# Designing a nanobody against a WYL domain-containing protein

The target was a WYL domain-containing protein from Prochlorothrix hollandica.

Target sequence: MDTLEVELLLQGSLAFRYRSKGNQDLSVVWDEHQPIKRVIRRTHSLFWLFREVRAYGLDCYIGGPSLVRDRFVAETRSLLAQYESTEVEI

Starting nanobody sequence, numbered sequentially along the chain: QVQLQESGGGLVQAGGSLRLSCAASGYTLSIQVYGWYRQAPGKEREFVAAINKDDNTGYADSVKGRFTISRDNAKNTVYLQMNSLKPEDTAVYYCAANTRDYRIRTYWGQGTQVTVSS

Every structure and every effect on binding described here was predicted by computer, not measured.

1. The first candidate changed the nanobody's asparagine 52 to threonine (CDR2) and arginine 100 to glutamine (CDR3). Its predicted interaction with the target was greatly weakened, and the starting design remained the current lead. Asn52 had rested against target Phe16, and Arg100 had formed a salt bridge with target Asp59. Neutral glutamine cannot supply that charge pairing, but without a reliable model of the complex, neither mutation could be singled out.

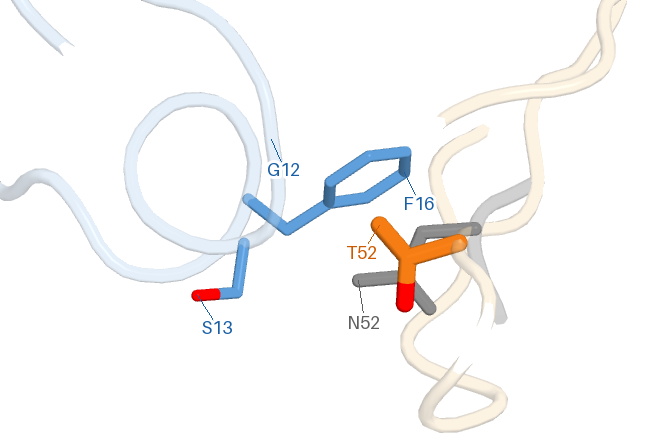
Asparagine 52 to threonine near target Gly12, Ser13 and Phe16, with the old side chain gray, the new one orange and target residues blue. In every panel, a dashed line is a polar contact in that particular model; the text follows the consensus of the predictions, so the two can differ.

2. Given alanine 50 to isoleucine and aspartate 54 to glutamate, both in CDR2, the candidate was expected to fall short of the current lead in binding. Ile50 kept alanine's contacts with target Phe16 and Trp30 and reached Pro35, but the nanobody's Val33 lost its packing on Gly12 and Phe16. The larger side chain may have crowded its neighbor away. Position 54 only grazed target Ser13, before and after.

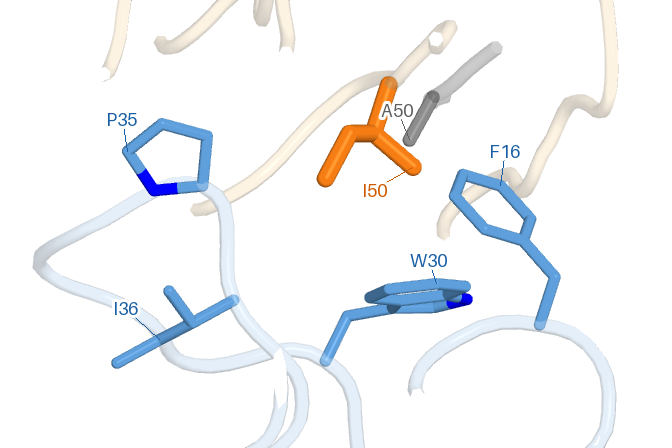
Alanine 50 to isoleucine, with target Phe16, Trp30, Pro35 and Ile36.

3. Aspartate 54 to glutamate, paired with asparagine 98 to histidine in CDR3, was predicted to be highly detrimental to binding relative to the current lead. Asn98 had hydrogen-bonded to target Gln11 and lain against Pro35, whereas Asp54 had hardly met the target. A ring may have fitted poorly in place of the compact amide, though the candidate could not be docked with confidence.

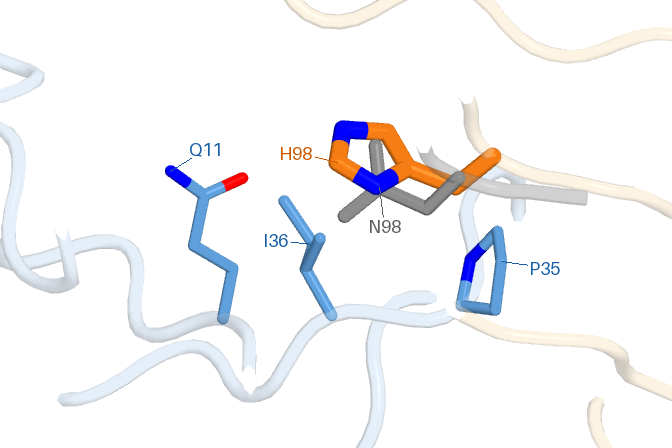
Asparagine 98 to histidine, with target Gln11, Pro35 and Ile36.

4. With tyrosine 59 to isoleucine in CDR2 and asparagine 98 to phenylalanine, the modelled interaction was much weaker than the current lead's. Again no dependable pose emerged. Tyr59 had only brushed target Trp30, so suspicion fell more naturally on position 98, where phenylalanine added bulk and could not hydrogen-bond to target Gln11.

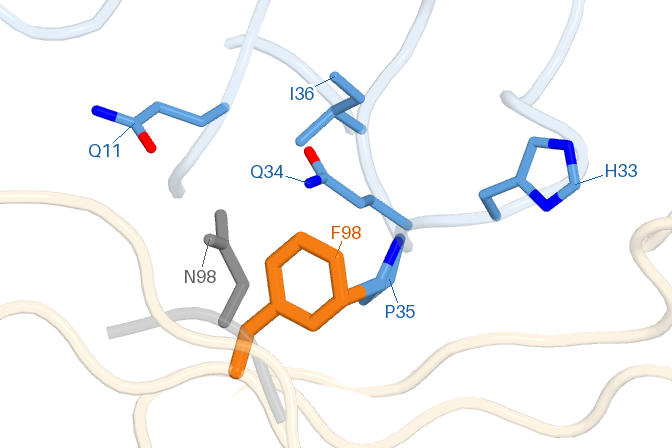
Asparagine 98 to phenylalanine, with target Gln11, His33, Gln34, Pro35 and Ile36.

5. Given threonine 57 to tryptophan in CDR2 and arginine 100 to leucine, the candidate was expected to bind less well than the current lead. Despite its size, Trp57 stayed as marginal to target Phe16 as threonine had been. Leu100 settled against target Gln11 and Leu58 but gave up the salt bridge to Asp59, suggesting that nonpolar contact did not repay the lost charge.

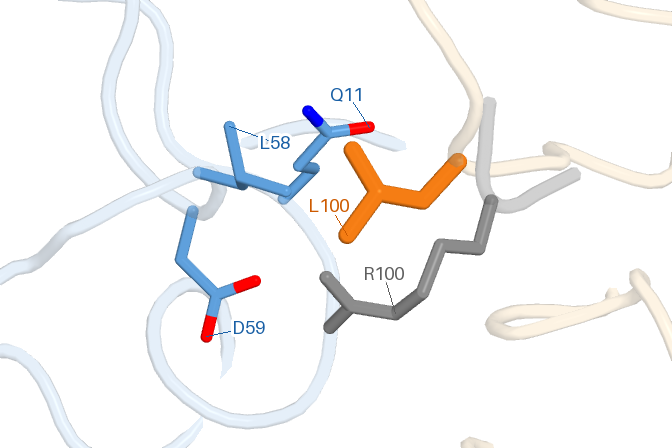
Arginine 100 to leucine, with target Gln11, Leu58 and Asp59.

6. Glycine 58 to serine in CDR2, with isoleucine 104 to leucine in CDR3, was likely about neutral for binding, and the current lead stayed. Where glycine had scarcely reached them, Ser58 packed on target Phe16 and Trp30 and hydrogen-bonded to the latter. Leu104 kept target Gln11 while trading Ile36 for Leu9 and Tyr61. The added contacts brought no clear predicted gain, for reasons the model did not reveal.

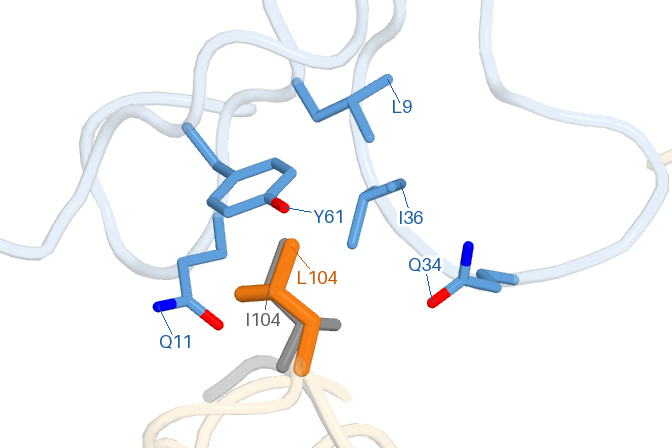
Isoleucine 104 to leucine, with target Leu9, Gln11, Gln34, Ile36 and Tyr61.

7. In the candidate carrying alanine 50 to leucine and threonine 106 to valine (CDR3), the predicted interaction was sharply weakened relative to the current lead. Ala50 had sat against target Phe16 and Trp30, while Thr106 had only skimmed Gln34 and Pro35. No trustworthy pose was found, but together with the earlier isoleucine, the result suggested little spare room at position 50.

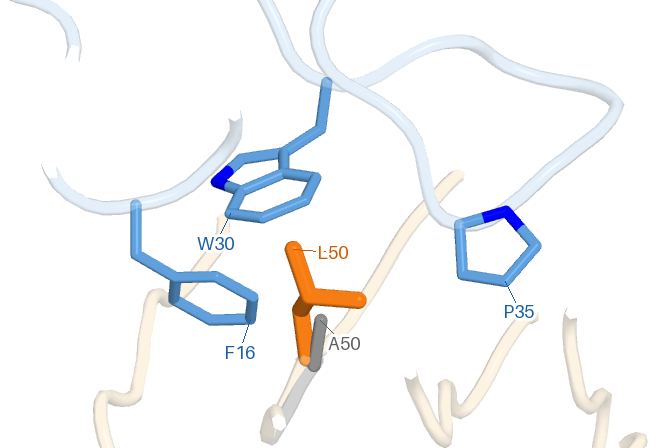
Alanine 50 to leucine, laid onto the earlier design's pose, with target Phe16, Trp30 and Pro35.

8. Given aspartate 54 to glutamate and asparagine 56 to aspartate, both in CDR2, the candidate was expected to surpass the current lead in binding, and it took over that role. Asp56 preserved asparagine's packing on target Phe16 and added a salt bridge with Arg17, a charge gained with almost no change of shape. The longer Glu54 hydrogen-bonded to target Ser13. Elsewhere, the nanobody's Asn98 hydrogen-bonded to the Pro35 backbone and Thr106 packed on Gln34. Glu54 had also appeared in unsuccessful candidates, so its own contribution was uncertain.

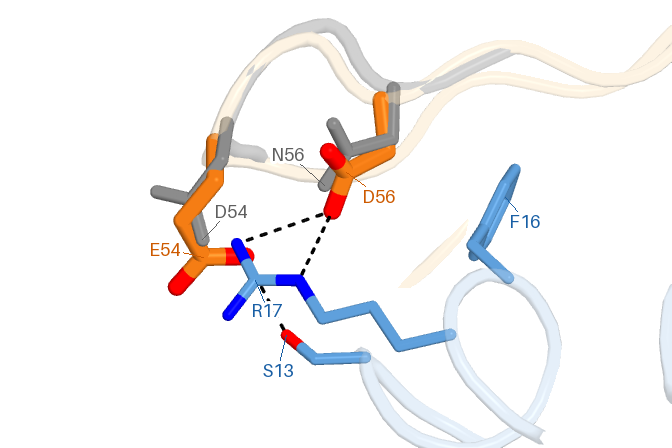
Asparagine 56 to aspartate and aspartate 54 to glutamate, with target Ser13, Phe16 and Arg17.

9. Isoleucine 51 to methionine in CDR2, with aspartate 56 to glutamine, was likely detrimental to binding relative to the current lead. Position 51 remained at the fringe of target Phe16. Gln56 still lay against that ring but lost the salt bridge to Arg17. This loss may have outweighed a new backbone hydrogen bond from the nanobody's Phe47 to target Glu32.

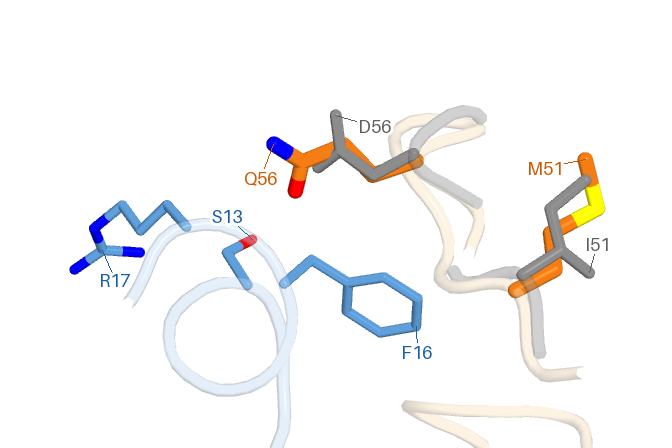
Aspartate 56 to glutamine and isoleucine 51 to methionine, with target Ser13, Phe16 and Arg17.

10. With valine 33 to alanine in CDR1 and isoleucine 51 to proline, the computed interaction fell far below the current lead's. Val33 had packed on target Phe16 and Pro35, and alanine offered less surface for that job. Proline, which restricts the backbone and lacks an amide hydrogen, might also have distorted CDR2. The pose was too uncertain to test either idea.

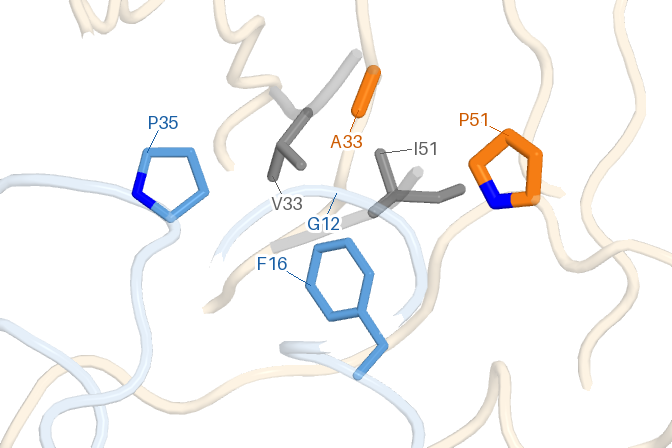
Valine 33 to alanine and isoleucine 51 to proline, with target Gly12, Phe16 and Pro35.

11. Given valine 33 to serine and asparagine 98 to histidine, the candidate was expected to trail the current lead in binding. Small, polar Ser33 made only glancing contact with target Phe16 and Pro35. His98 still packed on Pro35 but lost the hydrogen bond to its backbone. The nanobody's framework Tyr37 also lost its hydrogen bond to the target Asp31 backbone, suggesting a wider disturbance despite some new packing.

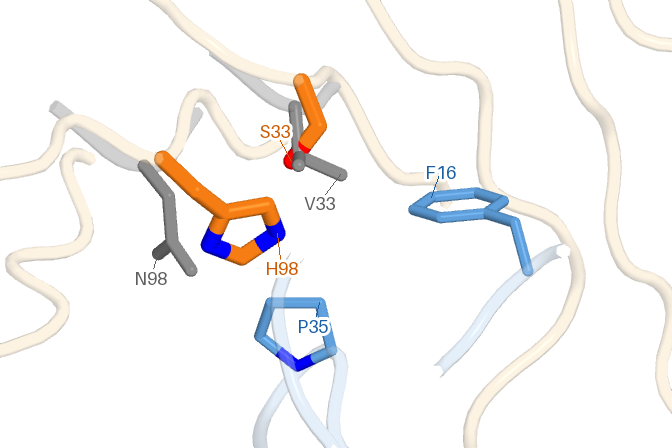
Asparagine 98 to histidine and valine 33 to serine, with the old nanobody laid onto the new pose beside target Phe16 and Pro35.

12. Asparagine 98 to tryptophan and arginine 103 to glycine, both in CDR3, were together predicted to harm binding relative to the current lead. Trp98 covered target Gln34 and Pro35 but dropped the backbone hydrogen bond. The nanobody's Tyr37 lost its packing on those same residues, and Ala50 left Trp30, as though the large ring had pushed the surfaces apart. Position 103 had no stable target contact in either form.

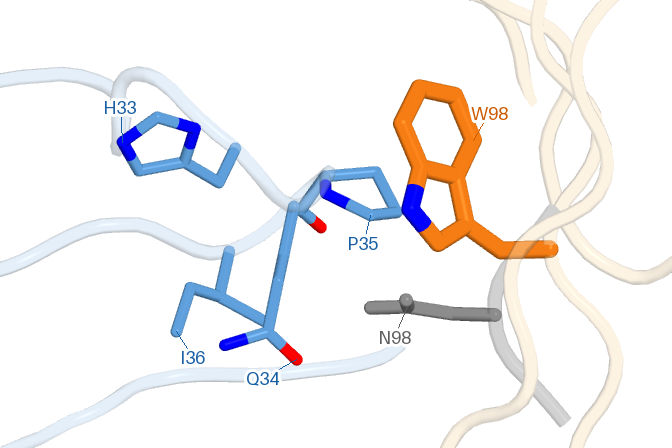
Asparagine 98 to tryptophan, with target His33, Gln34, Pro35 and Ile36.

13. In the candidate with aspartate 56 to tyrosine and threonine 106 to valine, the predicted interaction was weaker than the current lead's. Tyr56 packed on target Phe16 and Arg17, but offered the arginine a neutral hydrogen bond in place of a salt bridge. Val106 stayed against target Gln34 yet lacked the hydroxyl with which threonine had hydrogen-bonded to it. Either loss could have mattered.

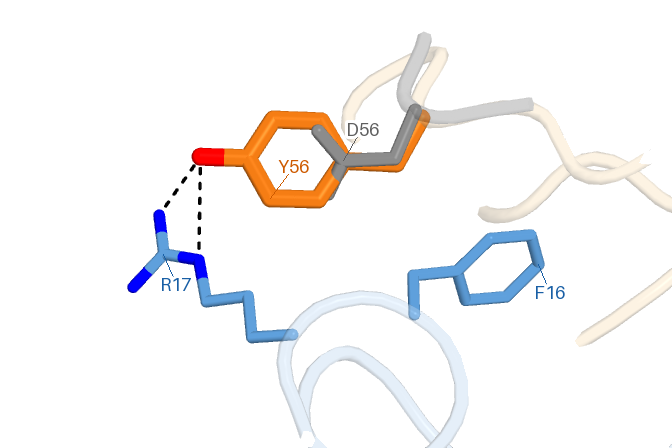
Aspartate 56 to tyrosine, with target Phe16 and Arg17.

14. Given glutamate 54 to arginine and aspartate 56 to isoleucine, the candidate was expected to fall far short of the current lead in binding. Arg54 abandoned the hydrogen bond to target Ser13 and brought a positive charge close to Arg17. Ile56 retained only the Phe16 packing. Attraction to the target's arginine had apparently become repulsion, and contacts made by the nanobody's Asn98 and Thr106 slipped as well.

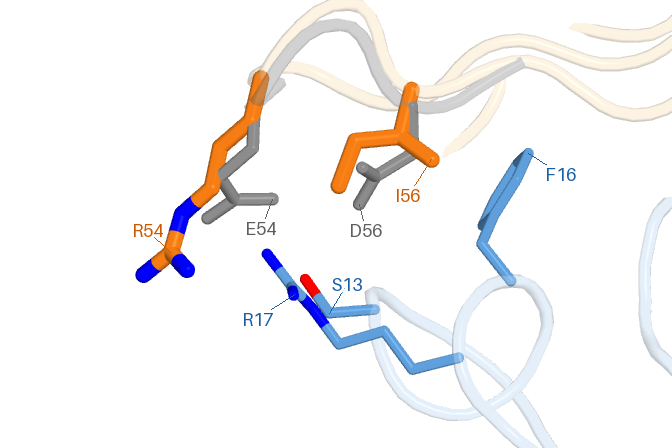
Aspartate 56 to isoleucine and glutamate 54 to arginine, with target Ser13, Phe16 and Arg17.

15. Valine 33 to isoleucine and tyrosine 34 to threonine, both in CDR1, were together likely beneficial for binding, and this candidate became the current lead. One carbon larger than valine, Ile33 held on to target Phe16 and Pro35 and extended to Gln11. Better filling was a plausible explanation, although the nanobody's Asn98 lost its hydrogen bond to the Pro35 backbone. Position 34 never steadily contacted the target, but an indirect effect remained possible.

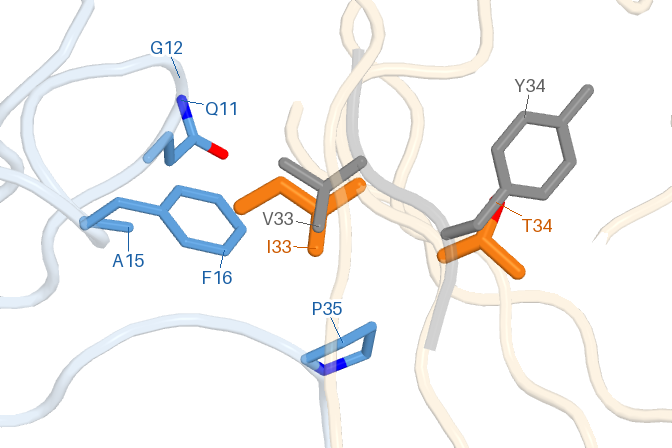
Valine 33 to isoleucine and tyrosine 34 to threonine, with target Gln11, Gly12, Ala15, Phe16 and Pro35.

16. With aspartate 56 to glutamate and threonine 106 to leucine, the modelled interaction was weakened relative to the current lead. Glu56 kept the target Arg17 salt bridge and Phe16 packing, and even added a hydrogen bond to Ser13. Leu106 lay on target Gln34 as threonine had. The contacts did not explain the decline, which showed that keeping the salt bridge was no guarantee.

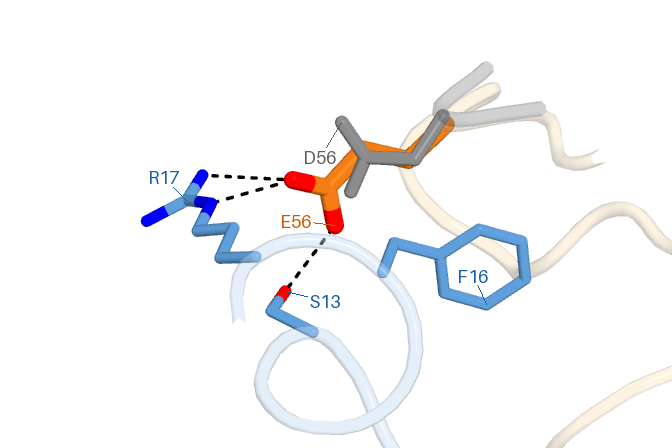
Aspartate 56 to glutamate, with target Ser13, Phe16 and Arg17.

17. Given isoleucine 33 to leucine and isoleucine 104 to glutamine, the candidate was expected to bind less well than the current lead. Leu33 met the same target residues as before: Gln11, Phe16 and Pro35. The visible loss lay at position 104, where isoleucine had packed on target Gln11 and Tyr61 but glutamine merely grazed Gln11 and Leu58. That site seemed to prefer a nonpolar side chain.

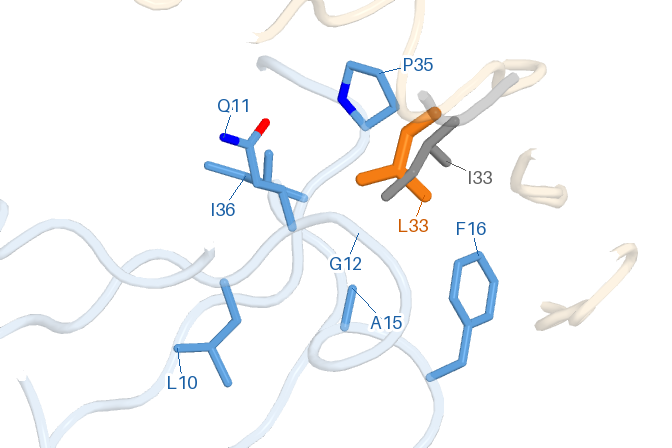
Isoleucine 33 to leucine, with target Gln11, Phe16, Pro35 and their neighbors.

18. Isoleucine 51 to glutamine, with arginine 100 to asparagine, was likely detrimental to binding relative to the current lead. Position 51 stayed peripheral to target Phe16. Arg100 had packed on target Leu58, hydrogen-bonded to its backbone and paired with Asp59, whereas Asn100 made no lasting contact. It probably lacked both the reach and the charge.

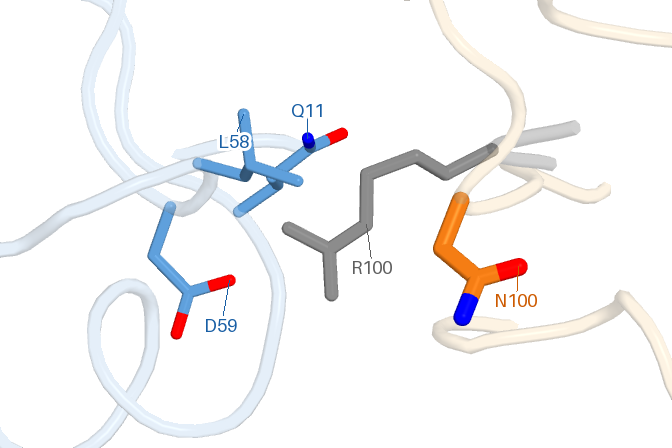
Arginine 100 to asparagine, with target Gln11, Leu58 and Asp59.

19. In the candidate with glycine 58 to aspartate and threonine 99 to valine (CDR3), the predicted interaction was strengthened, making it the current lead. Asp58 went beyond glycine's slight contact to pack on target Phe16 and Trp30 and hydrogen-bond to Trp30. Val99 just brushed target Gln11, which threonine had not steadily reached. The nanobody's Ile33 also reached Trp30, Asn98 hydrogen-bonded to Gln11 and Thr106 gained Pro35. Serine 58 had made similar contacts without a net gain, so those alone could not explain the result.

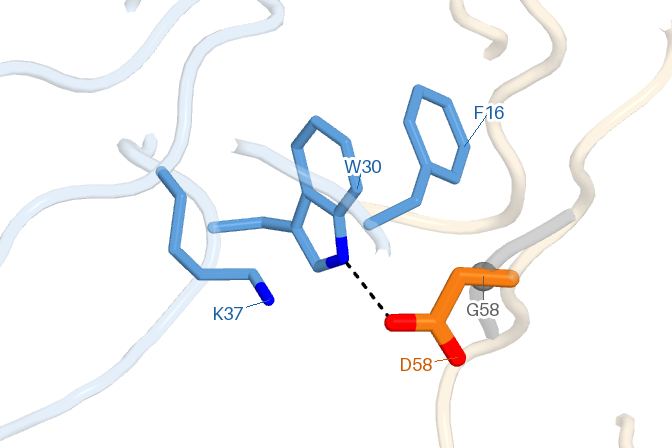
Glycine 58 to aspartate, with target Phe16, Trp30 and Lys37.

That last candidate was the best overall, with a confidently modelled interface and far better predicted binding than the starting design. It carried Ile33, Thr34, Glu54, Asp56, Asp58 and Val99.

Final sequence: QVQLQESGGGLVQAGGSLRLSCAASGYTLSIQITGWYRQAPGKEREFVAAINKEDDTDYADSVKGRFTISRDNAKNTVYLQMNSLKPEDTAVYYCAANVRDYRIRTYWGQGTQVTVSS

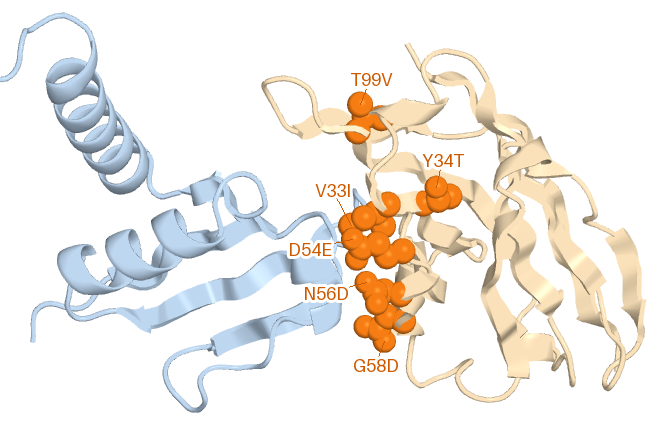
The final complex, with the target pale blue, the nanobody pale orange and side chains that differ from the start as orange spheres.

The predictions favored a close fit around target Phe16, Trp30 and Pro35, using isoleucine at nanobody position 33, a small alanine at 50 and aspartate at 58. They favored acidic Glu54 and Asp56, which both ended up paired with target Arg17, and a long, positive Arg100 for target Asp59. In CDR3, compact Asn98 suited target Gln11 and Pro35, nonpolar isoleucine or leucine at 104 suited Leu9 and Tyr61, and Thr106 suited Gln34. Framework Tyr37, Phe47 and Trp108, never mutated, supported the interface along the target's stretch from Trp30 to Pro35.

Because mutations came in pairs, each preference remained an inference. On that basis, the predictions argued against shrinking position 33, enlarging 50, putting a ring at 98, making 104 polar, replacing Asp56, Arg100 or Thr106, and bringing positive charge near target Arg17.